Scientist: A tryptophan on a loop of the target, a Knr4/Smi1-like domain-containing protein, meets both helices of our 93-residue minibinder.

The target sequence is: MGAVESWSRVMRLLREHAPADHADLPGPATEEMLAHAEERMGLSFPRDLRAWLLRNNLDLPEEDVDDDAQCCGFAGFPDEGSFFLGIRAMERLYANRVTSVGFDPPDQPDNPFWRNEWIPFLSDRDGWSGKFIDARDGRIGRWFVGEITITGEYETLADYFDSLARTLTRIVDGSHPVCRVSEGRLVWS

The starting binder is: GELKIDFSKAKVPGLDIEVLSENSIRVETPSGDIYILTQKGNDIEVVSTAPDEAFEKNSKKMKELIRKYKSPSAMLDIVLQFLQFIRNKDEKK

Colleague: Every structure and outcome here comes from computational prediction, with nothing measured. That tryptophan is Trp128, and the site around it includes acidic loops, a polar helix face and a patch containing Phe103 and Phe113.

Scientist: Would you expect glutamine in place of binder Lys9, with alanine in place of Lys92, to destabilise the complex?

Colleague: No, predicted stability stays about the same. Loop residue 9 nearly loses touch with target Phe103. In helix 2, Ala92 still rests against target Asp67 but lacks lysine's hydrogen bonds to the nearby backbone. Both lysines seem dispensable, and the starting binder remains the current lead.

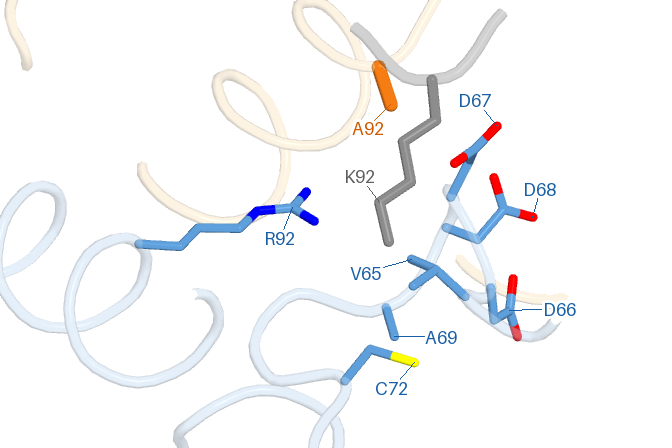
Alanine (orange) in place of Lys92 (gray), with target Asp66, Asp67 and Ala69 in blue. Each close-up shows one of several predicted models, with close polar atoms joined by dashes; the discussion ignores those that don't recur across predictions.

Scientist: Up, down or flat: how does histidine in place of Gln81 affect binding?

Colleague: Flat, by prediction. Either side chain reaches from helix 2 to hydrogen-bond with the target's Asp126 backbone and lie against Trp128 and Val145. Histidine also touches target Gly127, with no evident benefit.

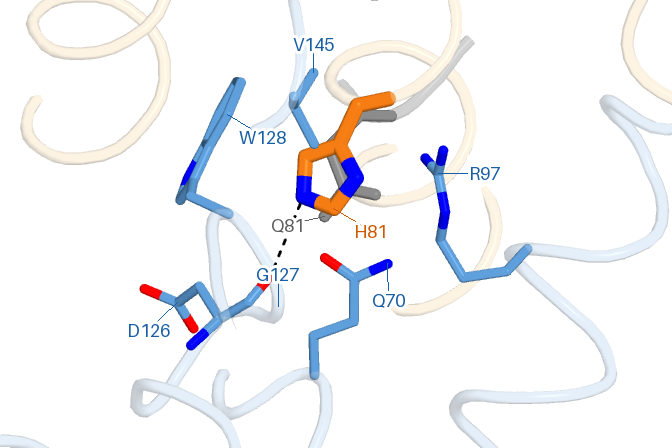
Histidine in place of Gln81, near target Asp126, Gly127, Trp128 and Val145.

Scientist: Would phenylalanine in place of Asn58, plus histidine in place of Lys92, make the binder better?

Colleague: Probably not; the prediction is worse. On helix 1, Phe58 trades a hydrogen bond to target Trp128 for packing against that residue, Gln70 and Asp126. His92 bonds to target Arg92 instead of the loop backbone. This mutant alone cannot separate their effects.

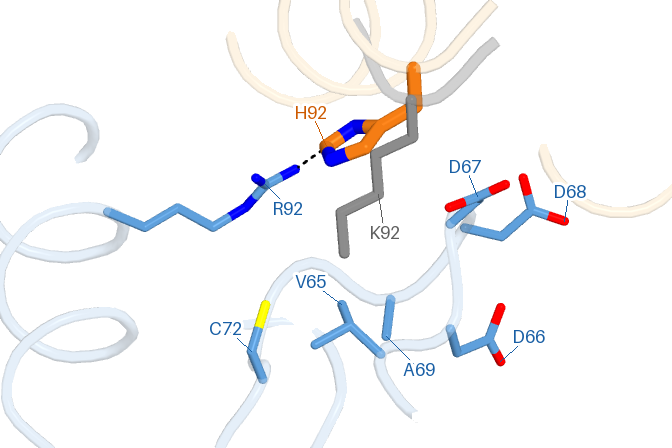
Histidine in place of Lys92, near target Asp67 and Arg92.

Scientist: With arginine in place of Lys57, does the mutant bind less or more avidly than the current lead?

Colleague: Far more avidly, according to the prediction, so it becomes the current lead. This helix 1 residue keeps its salt bridge to target Asp126 and now lies against target Arg125. Flat guanidinium groups can stack despite their shared charge, which may explain the gain. Other contacts shift too: binder Ser73 bonds to target Gln108, while binder Asp77 loses its polar links to the target's Arg97, Ser100 and Gly146.

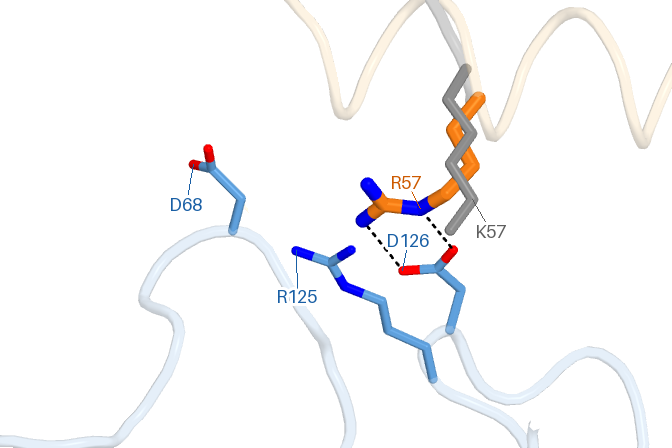
Arginine in place of Lys57, near target Asp68, Arg125 and Asp126.

Scientist: Does a mutant adding only phenylalanine in place of Asn58 outperform the current lead?

Colleague: No, it is predicted to underperform. Asn58 here hydrogen-bonds to target Asp126 and Trp128. The ring touches both but cannot replace those bonds, suggesting that polarity matters more than bulk at this spot.

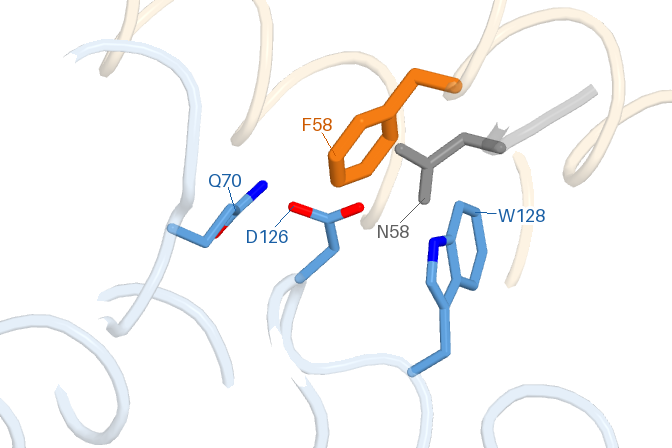
Phenylalanine in place of Asn58, near target Gln70, Asp126 and Trp128.

Scientist: Would phenylalanine in place of Met62 destabilise the complex?

Colleague: No, modelled stability is much the same. Both hydrophobic side chains lean from helix 1 onto target Trp128, apparently doing the same job. Methionine stays.

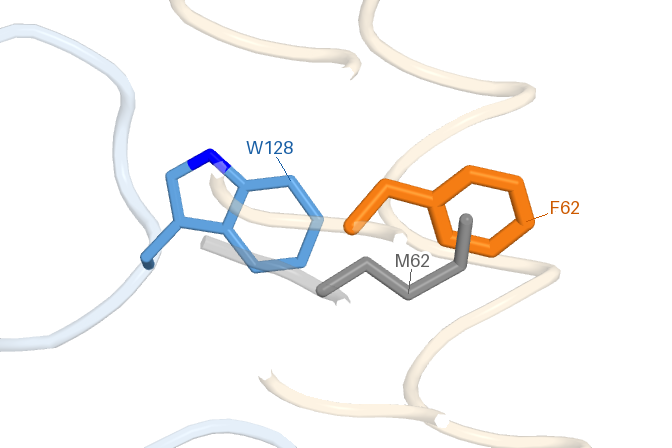
Phenylalanine in place of Met62, beside target Trp128.

Scientist: Is binding up, down or flat with glutamate in place of Asp52?

Colleague: The prediction is flat. This binder loop residue sits near target Asp68, and lengthening it still leaves two negative charges close together.

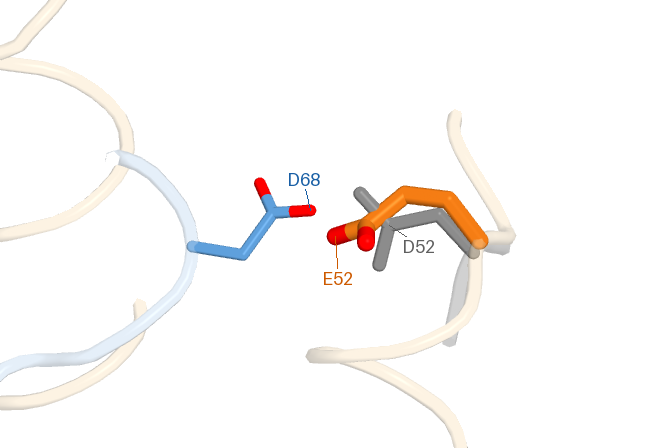
Glutamate in place of Asp52, beside target Asp68.

Scientist: Would methionine in place of Asn58 and alanine in place of Arg87 improve the binder?

Colleague: Probably not; the computed result is far worse. Met58 touches target Asp126 and Trp128 without asparagine's hydrogen bonds. On helix 2, Ala87 gives up arginine's bonds to target Asn96 and Thr99. Either loss could contribute, and new salt bridges from binder Arg57 and Lys61 evidently do not compensate.

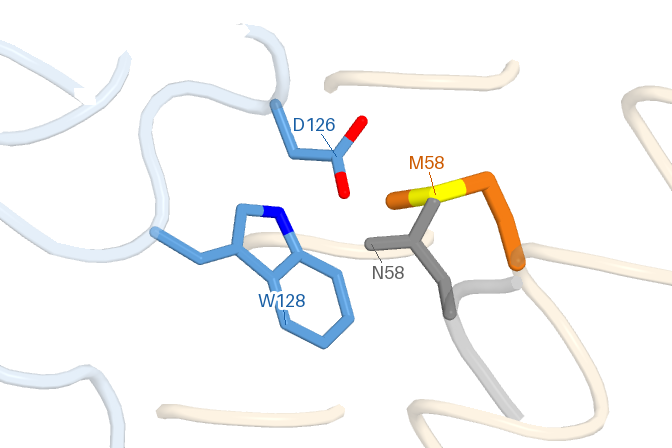
Methionine in place of Asn58, near target Asp126 and Trp128.

Scientist: With tyrosine in place of Met62, is the target bound less or more avidly?

Colleague: Far less avidly, in the prediction. Tyrosine meets target Trp128 as methionine does, so the contacts offer no clear explanation. Since phenylalanine is tolerated, the extra hydroxyl may be crowded or costly to bury.

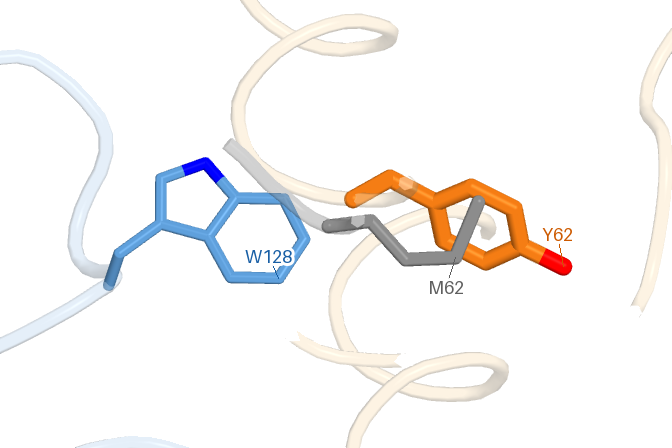
Tyrosine in place of Met62, beside target Trp128.

Scientist: Does the mutant with tryptophan in place of Ser73 outperform the current lead?

Colleague: No, they are predicted to perform alike. On helix 2, serine touches target Pro105 and bonds to Gln108. Tryptophan drops that bond and spreads across the target from Phe103 to Pro106 and onto Phe113. Binder Asp77 regains its polar links while binder Gln81 and Arg87 lose some, so gains and losses may cancel.

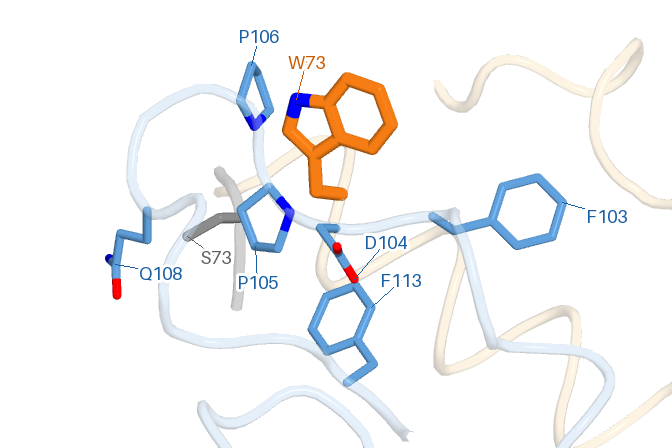
Tryptophan in place of Ser73, near target Phe103, Pro105, Gln108 and Phe113.

Scientist: Would you expect histidine in place of Phe82 to destabilise the complex?

Colleague: Yes, a large loss of stability is predicted. Phe82, on helix 2, only grazes target Trp128, yet the mutant cannot be placed reliably on the target, so its contacts are unknown. Perhaps the hydrophobic ring supports the binder's own fold in a way that the more polar histidine cannot.

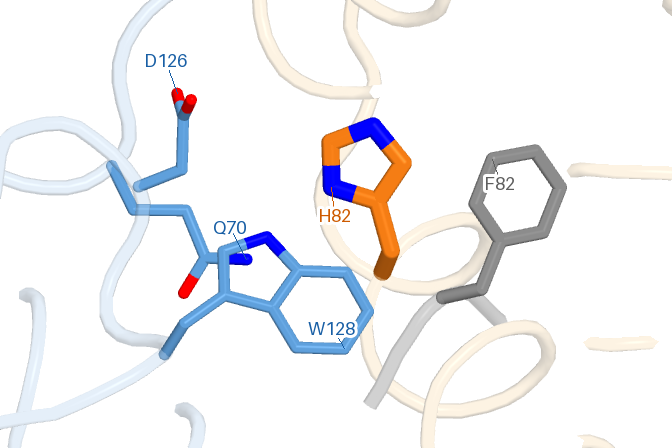
Histidine in place of Phe82, overlaid on the current lead's pose near target Gln70, Asp126 and Trp128.

Scientist: Up, down or flat for phenylalanine in place of Asn88?

Colleague: Predicted binding is flat. This helix 2 position exchanges contact with target Gln70 for contact with Asp67, Ala69 and Arg92, while some hydrogen bonds elsewhere disappear. There seems to be room for a ring, but no net reward.

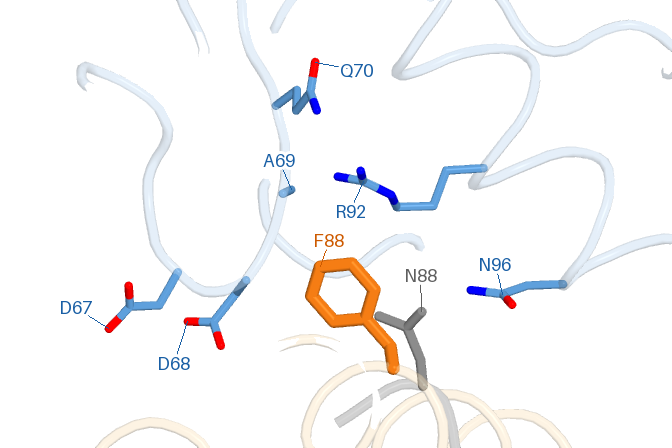
Phenylalanine in place of Asn88, near target Asp67, Ala69, Gln70 and Arg92.

Scientist: Would glutamate in place of Ser73, together with asparagine in place of Gln84, make a better binder?

Colleague: Probably, yes. The prediction improves, and both mutations join Arg57 in the current lead. Glu73 gives up the bond to target Gln108 and lies along Asp104, Pro105, Pro106 and Phe113. Further along helix 2, the shorter Asn84 keeps a bond to the target's Asn96 backbone, leaves Ser100 and Phe113, and bonds to Thr99. Binder Asp77 recovers its polar links, though that also happens with Trp73 without a gain. Neither mutation can take the credit alone.

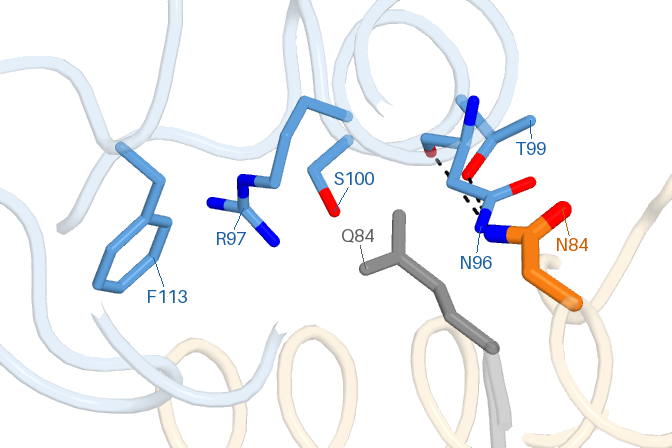
Asparagine in place of Gln84, near target Asn96, Thr99, Ser100 and Phe113.

Scientist: Take asparagine in place of Glu73 and histidine in place of Gln81. Does that mutant bind less or more avidly?

Colleague: About equally avidly, as modelled. Asn73 replaces broad packing with a hydrogen bond to the target's Asp104 backbone, and His81 again preserves glutamine's contacts while adding target Gly127. Neither is carried forward.

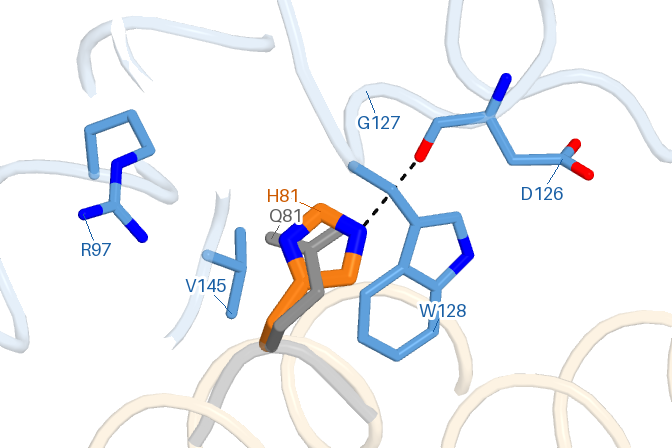
Histidine in place of Gln81, with target Asp126, Gly127, Trp128 and Val145.

Scientist: Does tyrosine in place of Ala74, with lysine in place of Arg87, outperform the current lead?

Colleague: No, their computed binding is similar. On helix 2, alanine touches just target Gly146, whereas tyrosine also reaches Pro105, Phe113 and Glu147. However, binder Tyr69 loses its hold on target Gly146 and Glu147, and Lys87 lacks arginine's bond to target Asn96. The new contacts may merely replace the old.

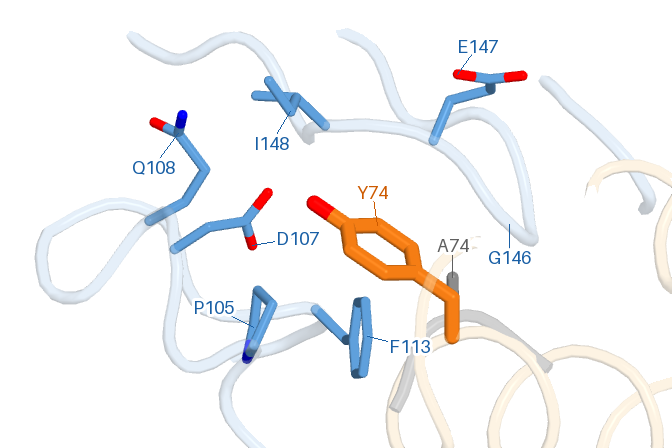
Tyrosine in place of Ala74, near target Pro105, Phe113, Gly146 and Glu147.

Scientist: Would histidine in place of Gln81, combined with leucine in place of Asn84, destabilise the complex?

Colleague: Yes, it is predicted to be less stable. Leu84 touches target Asn96 and Thr99, but its side chain cannot hydrogen-bond to them, and binder Arg87 also loses its bond there. His81 keeps glutamine's contacts and is tolerated in earlier mutants, so leucine is the likelier cause, though it is not tested alone.

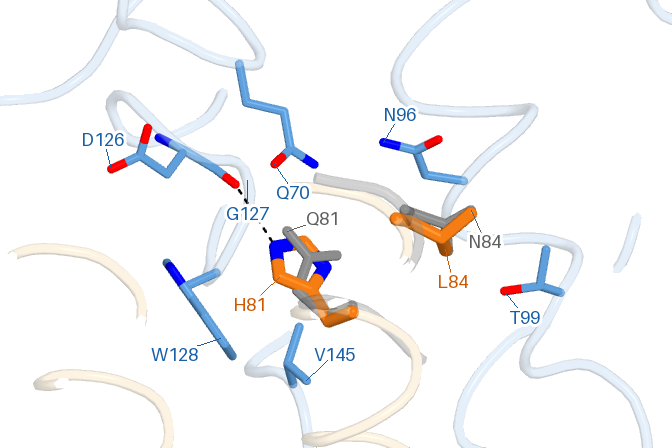
Histidine in place of Gln81 and leucine in place of Asn84, near target Asn96, Thr99, Asp126 and Trp128.

Scientist: Does leucine in place of Asn58 send binding up or down, or leave it flat?

Colleague: Down, by prediction. Leucine touches target Gln70, Asp126 and Trp128 but loses the hydrogen bond to the tryptophan, and binder Ile78 and Gln81 lose contact with that ring. Leucine is close to asparagine in size, which again suggests that the polar amide matters.

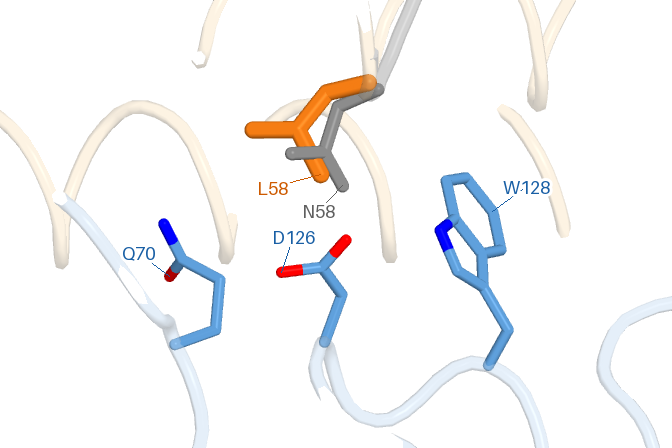
Leucine in place of Asn58, near target Gln70, Asp126 and Trp128.

Scientist: Which design comes out best overall?

Colleague: The one with arginine in place of Lys57, glutamate in place of Ser73 and asparagine in place of Gln84. It is predicted to bind far better than the start, with a confidently modelled interface.

Its sequence is: GELKIDFSKAKVPGLDIEVLSENSIRVETPSGDIYILTQKGNDIEVVSTAPDEAFERNSKKMKELIRKYKSPEAMLDIVLQFLNFIRNKDEKK

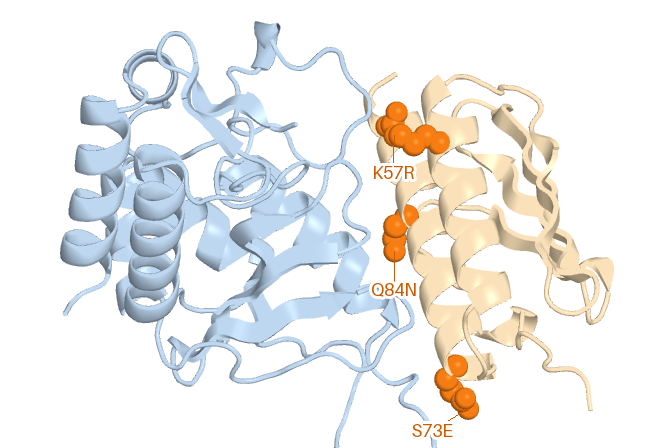
The final complex, with the target pale blue, the binder pale orange, and binder Arg57, Glu73 and Asn84 as orange spheres.

Scientist: So what does this target want from a binder?

Colleague: On helix 1, the predictions favor arginine at 57, against the target's Asp68, Arg125 and Asp126, and a hydrogen-bonding asparagine at 58 beside target Trp128. Binder Lys61, Leu65, Ile78 and Gln81 surround that tryptophan, Leu76 and Leu80 cover target Phe103, and binder Asp77 pairs with target Arg97, although of these only position 81 is varied.

On helix 2, they favor keeping Phe82 and combining Glu73 with Asn84, whose amide suits the target's polar helix. Position 81 accepts glutamine or histidine, either able to bond to the target backbone. Larger rings at 73, 74 or 88 bring no evident gain, and position 62 on helix 1 takes methionine or phenylalanine. The predictions argue against hydrophobic replacements at 58, tyrosine at 62, histidine at 82 and, less certainly, leucine at 84.